# Substitutions in a nanobody against a Bacteroidales nucleotidyltransferase domain protein

The target is a polymerase beta nucleotidyltransferase domain-containing protein from Bacteroidales.

Target sequence: MVGNTSTRLGLTSRHQEIIDRIFSQYPHVEEAIVFGSRAKGNHKPGSDIDIAIKGSALTREDICSLAGAFEESLLPFFVDLLAYSSISNPELKAHIDRVGITIYKQ

Starting nanobody, numbered sequentially along the chain: EVQLVESGGGLVQPGGSLRLSCAASGFTLSSYRTSWVRQAPGKGLEWIGRIAYNPLPYYNPSLKSLVTISRDNSKNTLYLQMNSLRAEDTATYYCARNDIDSPGPKYWGQGTTVTVSS

Folding the sequences together gives this model.
């Protein structure tokens, strides 16, 4: 099910397994939504992956810990994390709402 | 209008340290991915590192021990601290910003030149 979404985002099944494993360790993460160039479909090989995270109990400490976990992982690209609830830029929020692709959901 | 203005370059002796600044206007730094990139004379662009929505910077692994990127949101300014400089660090240093949905930087400063020479 998630495999076709991962292919559209330029992610191998190994990449998705790493992503799933990391997010599964954080119960406050309810949903992870890819945005930016990967969601739009105009990314280049090795592009960063931009992920907005939703969760009613999600904390700043959760975001920082997730960022560290992704940095220590074997993913061959950088992961930029953003709490959806903290977005003040209306263009960014509209972009995520319009073209965002869910890659993880509890 | 989006603008990025680098400053702080100059002549420094080997082993020295230097802090570069990138003053941003027309956008809020914490809402976009911004990067430091350098170009040595006669060479291509070399990515140094970047900072995006959260305050954790990512670095080119070959440069990680030499550089620190930080951001002061109250001044809307990005910093590059460089230590233990060597002649091969002689370059023009740029800051650059991505658009939300672009795969790479779209807006570039005009650069600040660092010369490392005894």
């Amino acid at each position: 099910m998630v495999g076709n979404t991962s292919t559209r985002l330029g992610l191998t099944s190994r990449h998705q397994e790493i992503i799933d494993r990391i997010f599964s360790q954080y119960p406050h993460v309810e949903e992870a939504i890819v945005f930016g160039s990967r969601a739009k479909g105009n990314h280049k090989p090795g592009s960063d992956i931009d992920i907005a995270i939703k969760g009613s109990a999600l904390t700043r400490e959760d975001i920082c810990s997730l960022a560290g976990a992704f940095e220590e992982s074997l993913l061959p690209f950088f992961v930029d994390l953003l709490a959806y609830s903290s977005i003040s830029n209306p263009e960014l929020k509209a972009h995520i709402d319009r073209v965002g692709i869910t890659i993880y959901k509890q | 209008e989006v603008q990025l203005v680098e400053s702080g370059g100059g002549l420094v002796q080997p082993g020295g340290s230097l802090r570069l600044s990138c003053a941003a206007s027309g956008f809020t730094l914490s809402s976009y991915r911004t990067s430091w990139v350098r170009q040595a004379p006669g060479k291509g662009l070399e990515w140094i590192g970047r900072i995006a929505y959260n305050p954790l910077p990512y670095y080119n692994p070959s440069l990680k021990s030499l550089v620190t990127i930080s951001r002061d949101n109250s001044k809307n300014t990005l910093y590059l601290q460089m230590n233990s400089l060597r002649a091969e660090d002689t370059a023009t240093y740029y800051c650059a910003r991505n658009d939300i949905d672009s795969p790479g930087p779209k807006y570039w400063g005009q650069g600040t030149t660092v010369t490392v020479s005894s």

All structures and changes in binding described here come from computation, not from measurement.

Round 1. The substitution R33Y replaces an arginine in the binder's CDR1 that lies against target D48 and forms salt bridges with D48, D50 and D80. The predicted effect is unfavorable for binding. The variant cannot be placed reliably on the target, so its contacts are unknown, but a neutral ring is probably a poor replacement for a positive charge beside clustered carboxylates. The starting nanobody remains the best design so far.

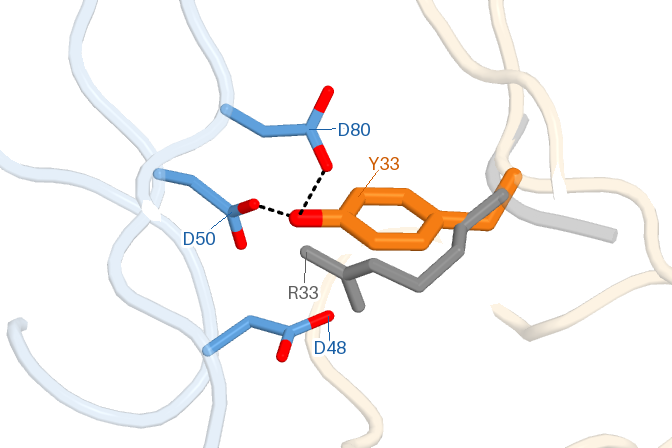
R33Y is shown with the old side chain in gray, the new one in orange, and target D48, D50 and D80 in blue. Dashes in these pictures mark polar contacts in a single prediction; the description keeps to bonds found in a majority of the models.

Round 2. Y59F removes the hydroxyl from a CDR2 tyrosine that only grazes target F78. Modelling suggests essentially unchanged binding to the target. The phenylalanine makes the same marginal contact, which implies that the hydroxyl contributes little to the interface. The binder keeps Y59.

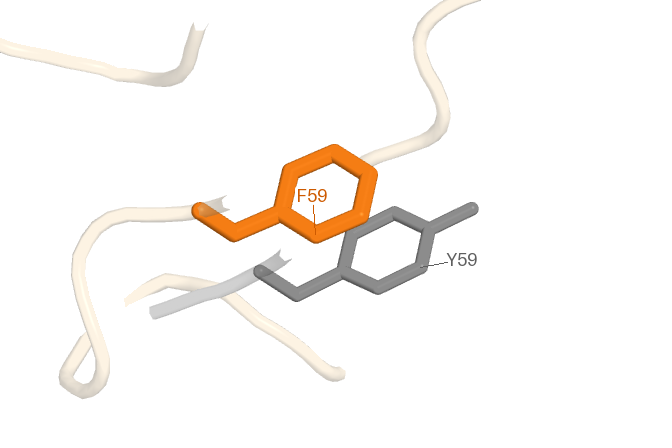
Y59F is shown with no target residue near enough to be drawn.

Round 3. R50M/Y58V alters two CDR2 residues that rest on target F78. Binder R50 also forms salt bridges with target D48 and D80, while Y58 hydrogen bonds to the backbone of target V79. For this variant, binding is predicted to deteriorate. No dependable model of the complex emerges. Loss of the charge, loss of the aromatic ring, or both could be responsible, and neither substitution is kept.

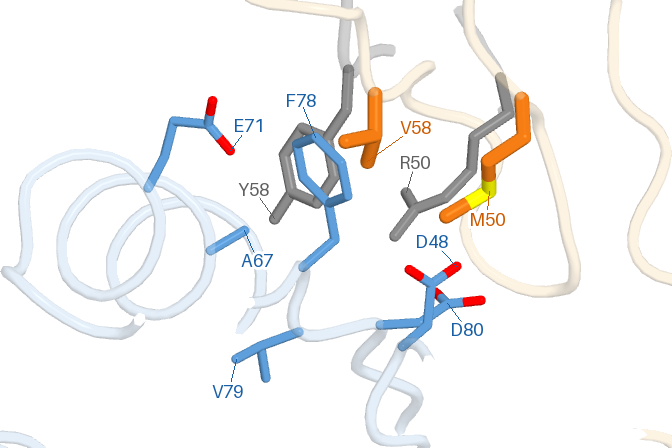
R50M/Y58V is shown with target D48, A67, E71, F78, V79 and D80.

Round 4. Y53E puts a carboxylate in place of a CDR2 ring that sits against target F35, D80, L82 and L92. The computed effect on binding is unfavorable. The position of the glutamate is uncertain, but it would bring a negative charge into a largely hydrophobic site that already holds an aspartate, a plausible source of the penalty. Y53 stays.

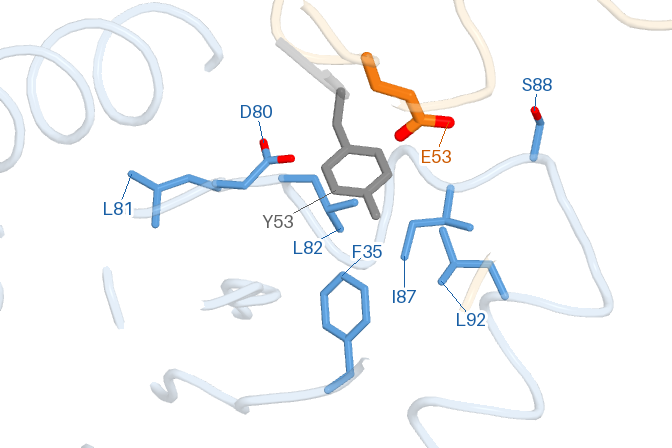
Y53E is shown among target residues including F35, D80, L81, L82 and L92.

Round 5. R33G removes the whole CDR1 side chain that pairs with target D48, D50 and D80. The calculation suggests poorer binding to the target, and it gives no trustworthy bound structure. Since both tiny glycine and bulky tyrosine fall short of arginine, the missing charge is a likelier cause than size alone. The substitution is set aside.

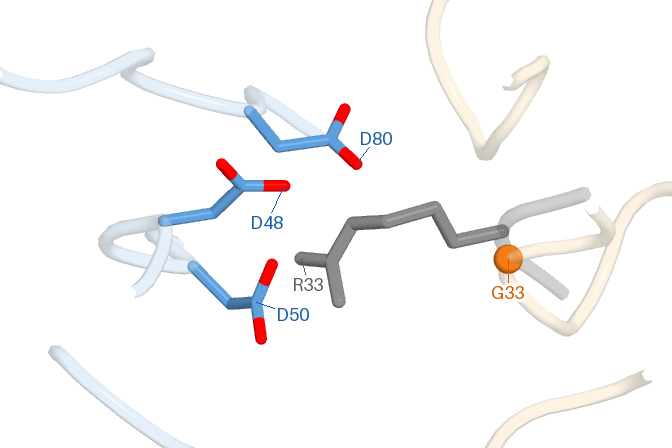
R33G is shown beside target D48, D50 and D80.

Round 6. A52N enlarges a CDR2 alanine that lies just within reach of target D80. For the A52N variant, binding is expected to weaken. Its contacts cannot be assigned with confidence. One possibility is that the space beside D80 is too tight for a larger, polar side chain. The binder retains A52.

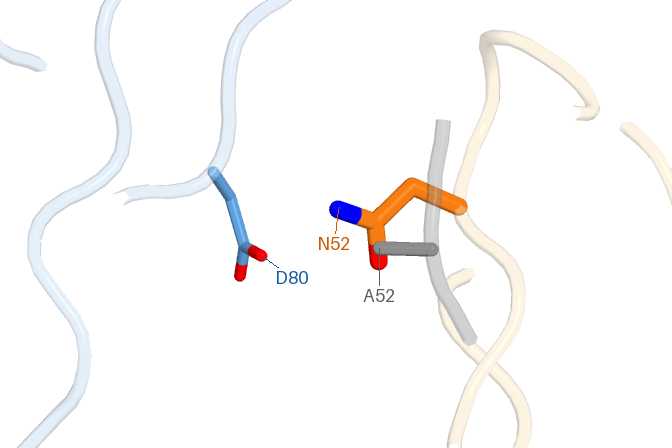
A52N is shown next to target D80.

Round 7. Y58F keeps the CDR2 ring that rests on target F78 but removes the hydroxyl from a residue that hydrogen bonds to the backbone of target V79. The predicted effect is about neutral for binding. The bound arrangement is uncertain, so there is no assurance that the ring stays in place, although the outcome hints that the hydroxyl is dispensable. The starting nanobody is still the best design so far.

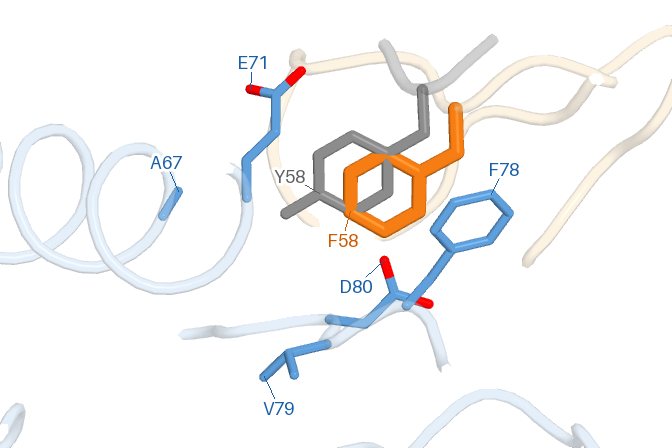
Y58F is shown with target A67, E71, F78, V79 and D80.

Round 8. D101L replaces a CDR3 aspartate that lies along target K40, forms a salt bridge with it, and hydrogen bonds through its own backbone to target N42. Modelling suggests weaker binding, without settling on a structure for the complex. Leucine cannot pair with the charge of a lysine, so the lost salt bridge is a reasonable explanation. D101 is retained.

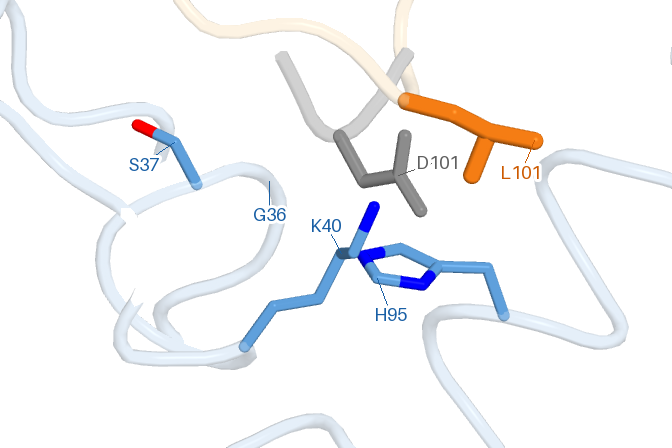
D101L is shown with target G36, S37, K40 and H95.

Round 9. L56Y changes a CDR2 leucine that only brushes A67 and E71 on a target helix. For the L56Y variant, binding is predicted to improve. The tyrosine lies against target A67, G68 and E71 and hydrogen bonds to E71, while binder N54 gains contact with target I63. The small alanine and glycine probably leave a flat patch of helix that a ring covers better than a branched side chain does. L56Y is carried forward in the best design so far.

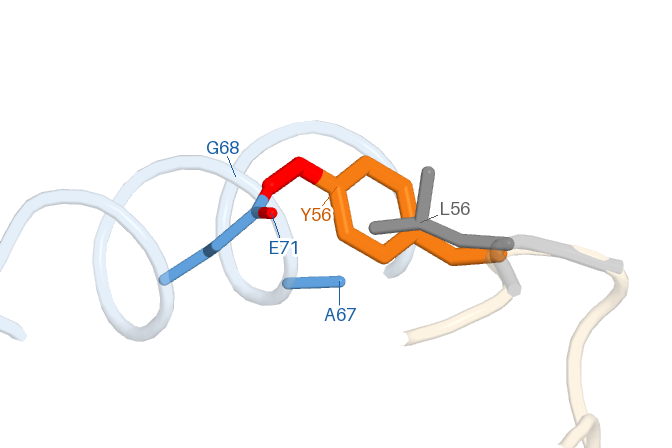
L56Y is shown beside target A67, G68 and E71.

Round 10. P103S replaces a CDR3 proline nestled against target S37, H43 and K44. The computed effect on binding is roughly neutral. The serine makes only glancing contact with target S37, K44 and S47, and the backbone hydrogen bond from binder D101 to target N42 disappears. These losses do not explain the unchanged outcome, unless the contacts are worth little. The binder keeps P103.

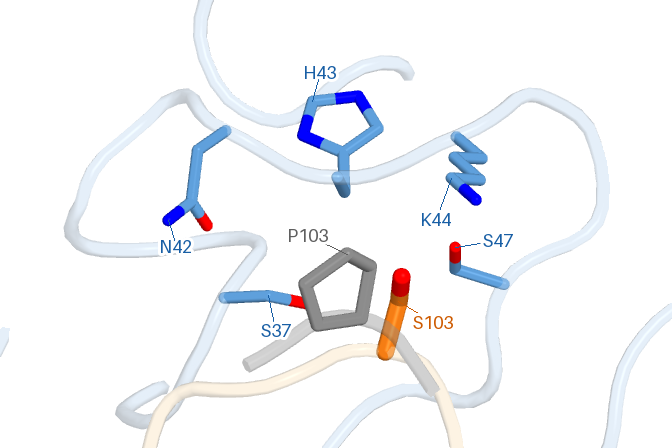
P103S is shown with target S37, N42, H43, K44 and S47.

Round 11. R33K/G104D exchanges the CDR1 arginine facing target D48, D50 and D80 for lysine, and adds a carboxylate at a CDR3 glycine with no consistent target contact. The calculation suggests better binding to the target. K33 preserves the arginine's salt bridges, and D104 meets target K44 in a new one, although binder P103 loses contact with target H43. The added charge pair is an attractive explanation, but neither substitution is tested alone, so the credit cannot be divided. Both join L56Y in the best design so far.

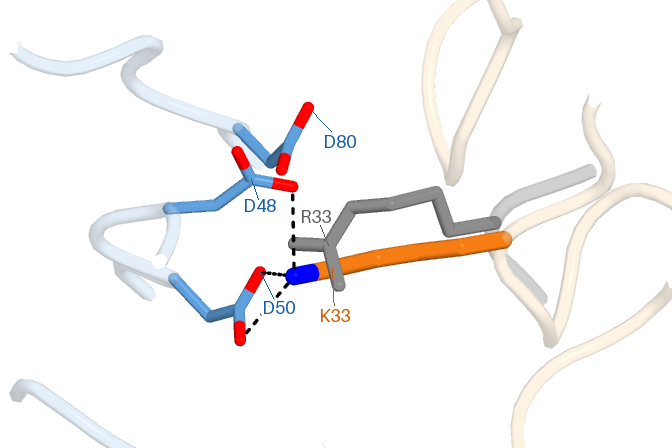
R33K is shown with target D48, D50 and D80.

Round 12. R50H shortens the CDR2 residue that forms salt bridges with target D48 and D80. For the R50H variant, binding is expected to strengthen. The histidine rests on target F78 and hydrogen bonds to D80. Elsewhere, binder Y53 gains contact with target L81 and binder P103 regains target H43, while binder K33 loses its salt bridge to target D50. A full positive charge thus seems unnecessary at position 50, where a compact, polar ring may better suit the adjoining aromatic and acidic groups. R50H is carried forward.

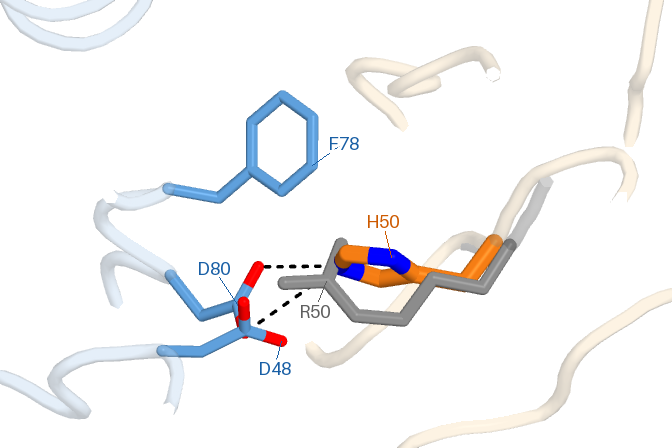
R50H is shown with target D48, F78 and D80.

Round 13. N54F places an aromatic side chain at a CDR2 position where asparagine touches target I63. The predicted effect is strongly favorable for binding. The phenylalanine lies against I63 and C64 on the target helix, and its backbone hydrogen bonds to that of L81 in a target strand. The ring probably buries hydrophobic surface that the polar amide covers poorly, and it may also steady the loop against the strand. N54F becomes part of the best design so far.

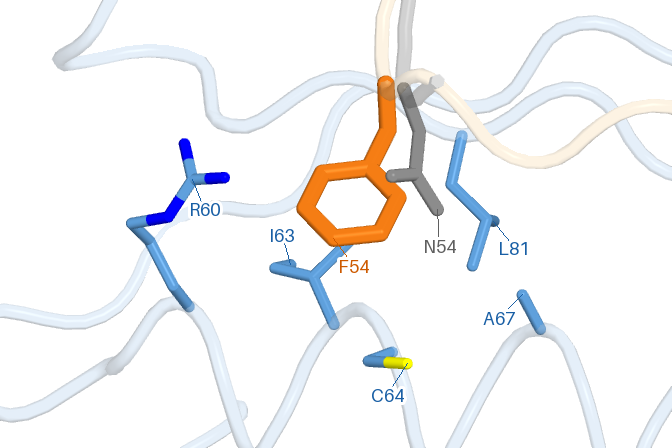
N54F is shown with target R60, I63, C64, A67 and L81.

Round 14. Y53K replaces the CDR2 tyrosine, which now contacts target F35, D50, D80, L81 and L82 and hydrogen bonds to D50. Modelling suggests much poorer binding to the target. The lysine lies only against target L82 and L92. Binder F54 loses its backbone hydrogen bond to target L81 and binder Y58 its packing against target V79, though binder Y56 gains target C64. Because both glutamate and lysine fare worse here, the site appears to need the shape of the tyrosine more than a charge, despite the nearby aspartates. Y53 stays.

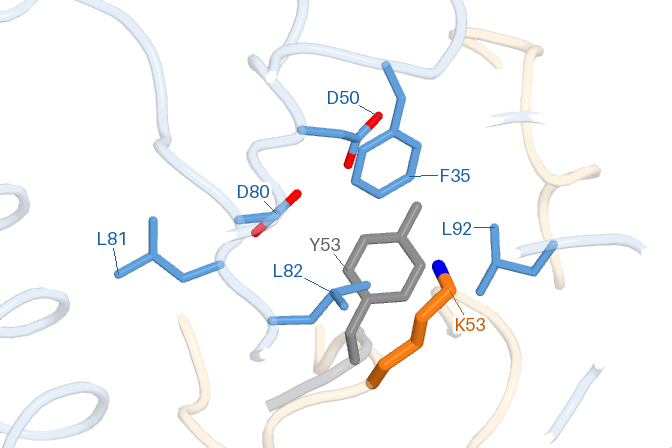
Y53K is shown with target F35, D50, D80, L81, L82 and L92.

Round 15. A52R/Y53F enlarges the CDR2 alanine that now sits against target D80, and removes from the neighboring tyrosine the hydroxyl that can bond to target D50. For this variant, binding is predicted to deteriorate sharply. R52 forms salt bridges with target D50 and D80, but F53 lies only against target L82 and L92. The hydrogen bonds from binder H50 to target D80 and from binder F54 to target L81 vanish, as does the contact of binder Y56 with target G68, while binder D101 gains target G36. The arginine may crowd its neighbors, or the hydroxyl may be needed to anchor the ring. In either case the new salt bridges do not appear to compensate, and neither substitution is kept.

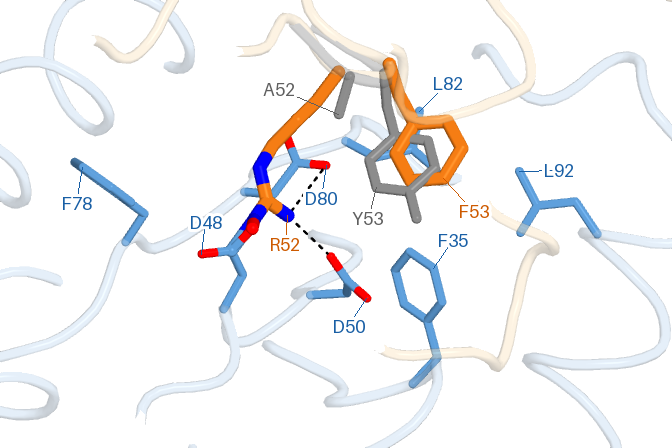
A52R/Y53F is shown with target F35, D48, D50, F78, D80, L82 and L92.

Round 16. S102N changes a CDR3 serine that skims target S37. The computed effect is about neutral for binding. The asparagine touches S37 just as lightly, which suggests that this position lies at the margin of the interface. S102 is retained.

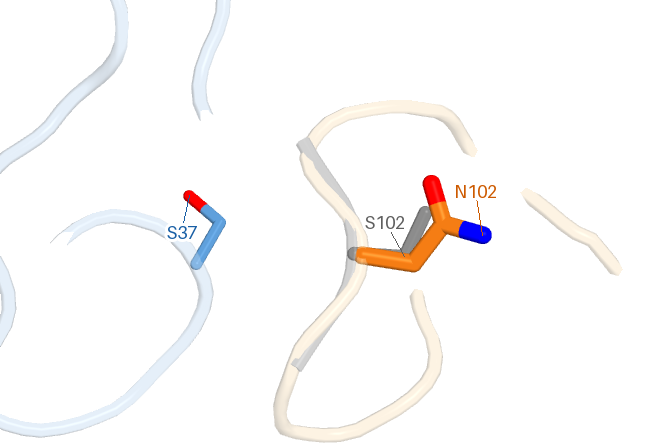
S102N is shown near target S37.

The best design overall carries R33K/R50H/N54F/L56Y/G104D. It is predicted to bind far better than the starting nanobody, and its interface is modelled with confidence.

Final sequence: EVQLVESGGGLVQPGGSLRLSCAASGFTLSSYKTSWVRQAPGKGLEWIGHIAYFPYPYYNPSLKSLVTISRDNSKNTLYLQMNSLRAEDTATYYCARNDIDSPDPKYWGQGTTVTVSS

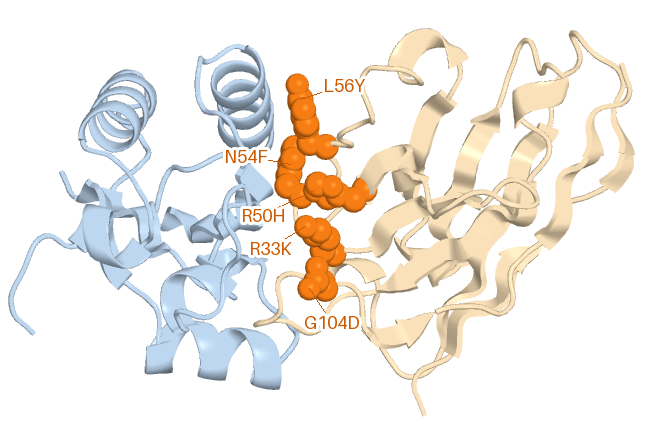
The final complex is shown with the target in pale blue, the binder in pale orange, and the side chains that differ from the start as orange spheres.

Against this target, the predictions favor a CDR2 rich in aromatic side chains. The largest predicted gain comes from phenylalanine at binder position 54, against target I63 and C64. Tyrosine at 56 suits target A67, G68 and E71, and histidine is preferred to arginine at 50, beside target F78 and D80. Tyrosine at 53 fits among target F35, D50 and D80 to L82, with a small alanine next to it at 52. At position 58, near target F78, tyrosine and phenylalanine fare about equally.

Around these rings, the predictions favor complementary charges: a positive side chain at binder position 33 for target D48 and its acidic neighbors, and aspartate at 101 for target K40. Aspartate at 104 pairs with target K44, although its benefit is seen only together with R33K. The final model also places binder S31 and Y32 at target N89, binder W47 at target F78, binder K64 at target E71, and binder I100 at target E91, L92 and H95, but no round tests these positions.

The predictions argue against removing the charge at binder position 33 or 101, placing a charge at 53, enlarging 52, or making 50 and 58 aliphatic together. The substitutions tried at 59, 102 and 103 make little computed difference.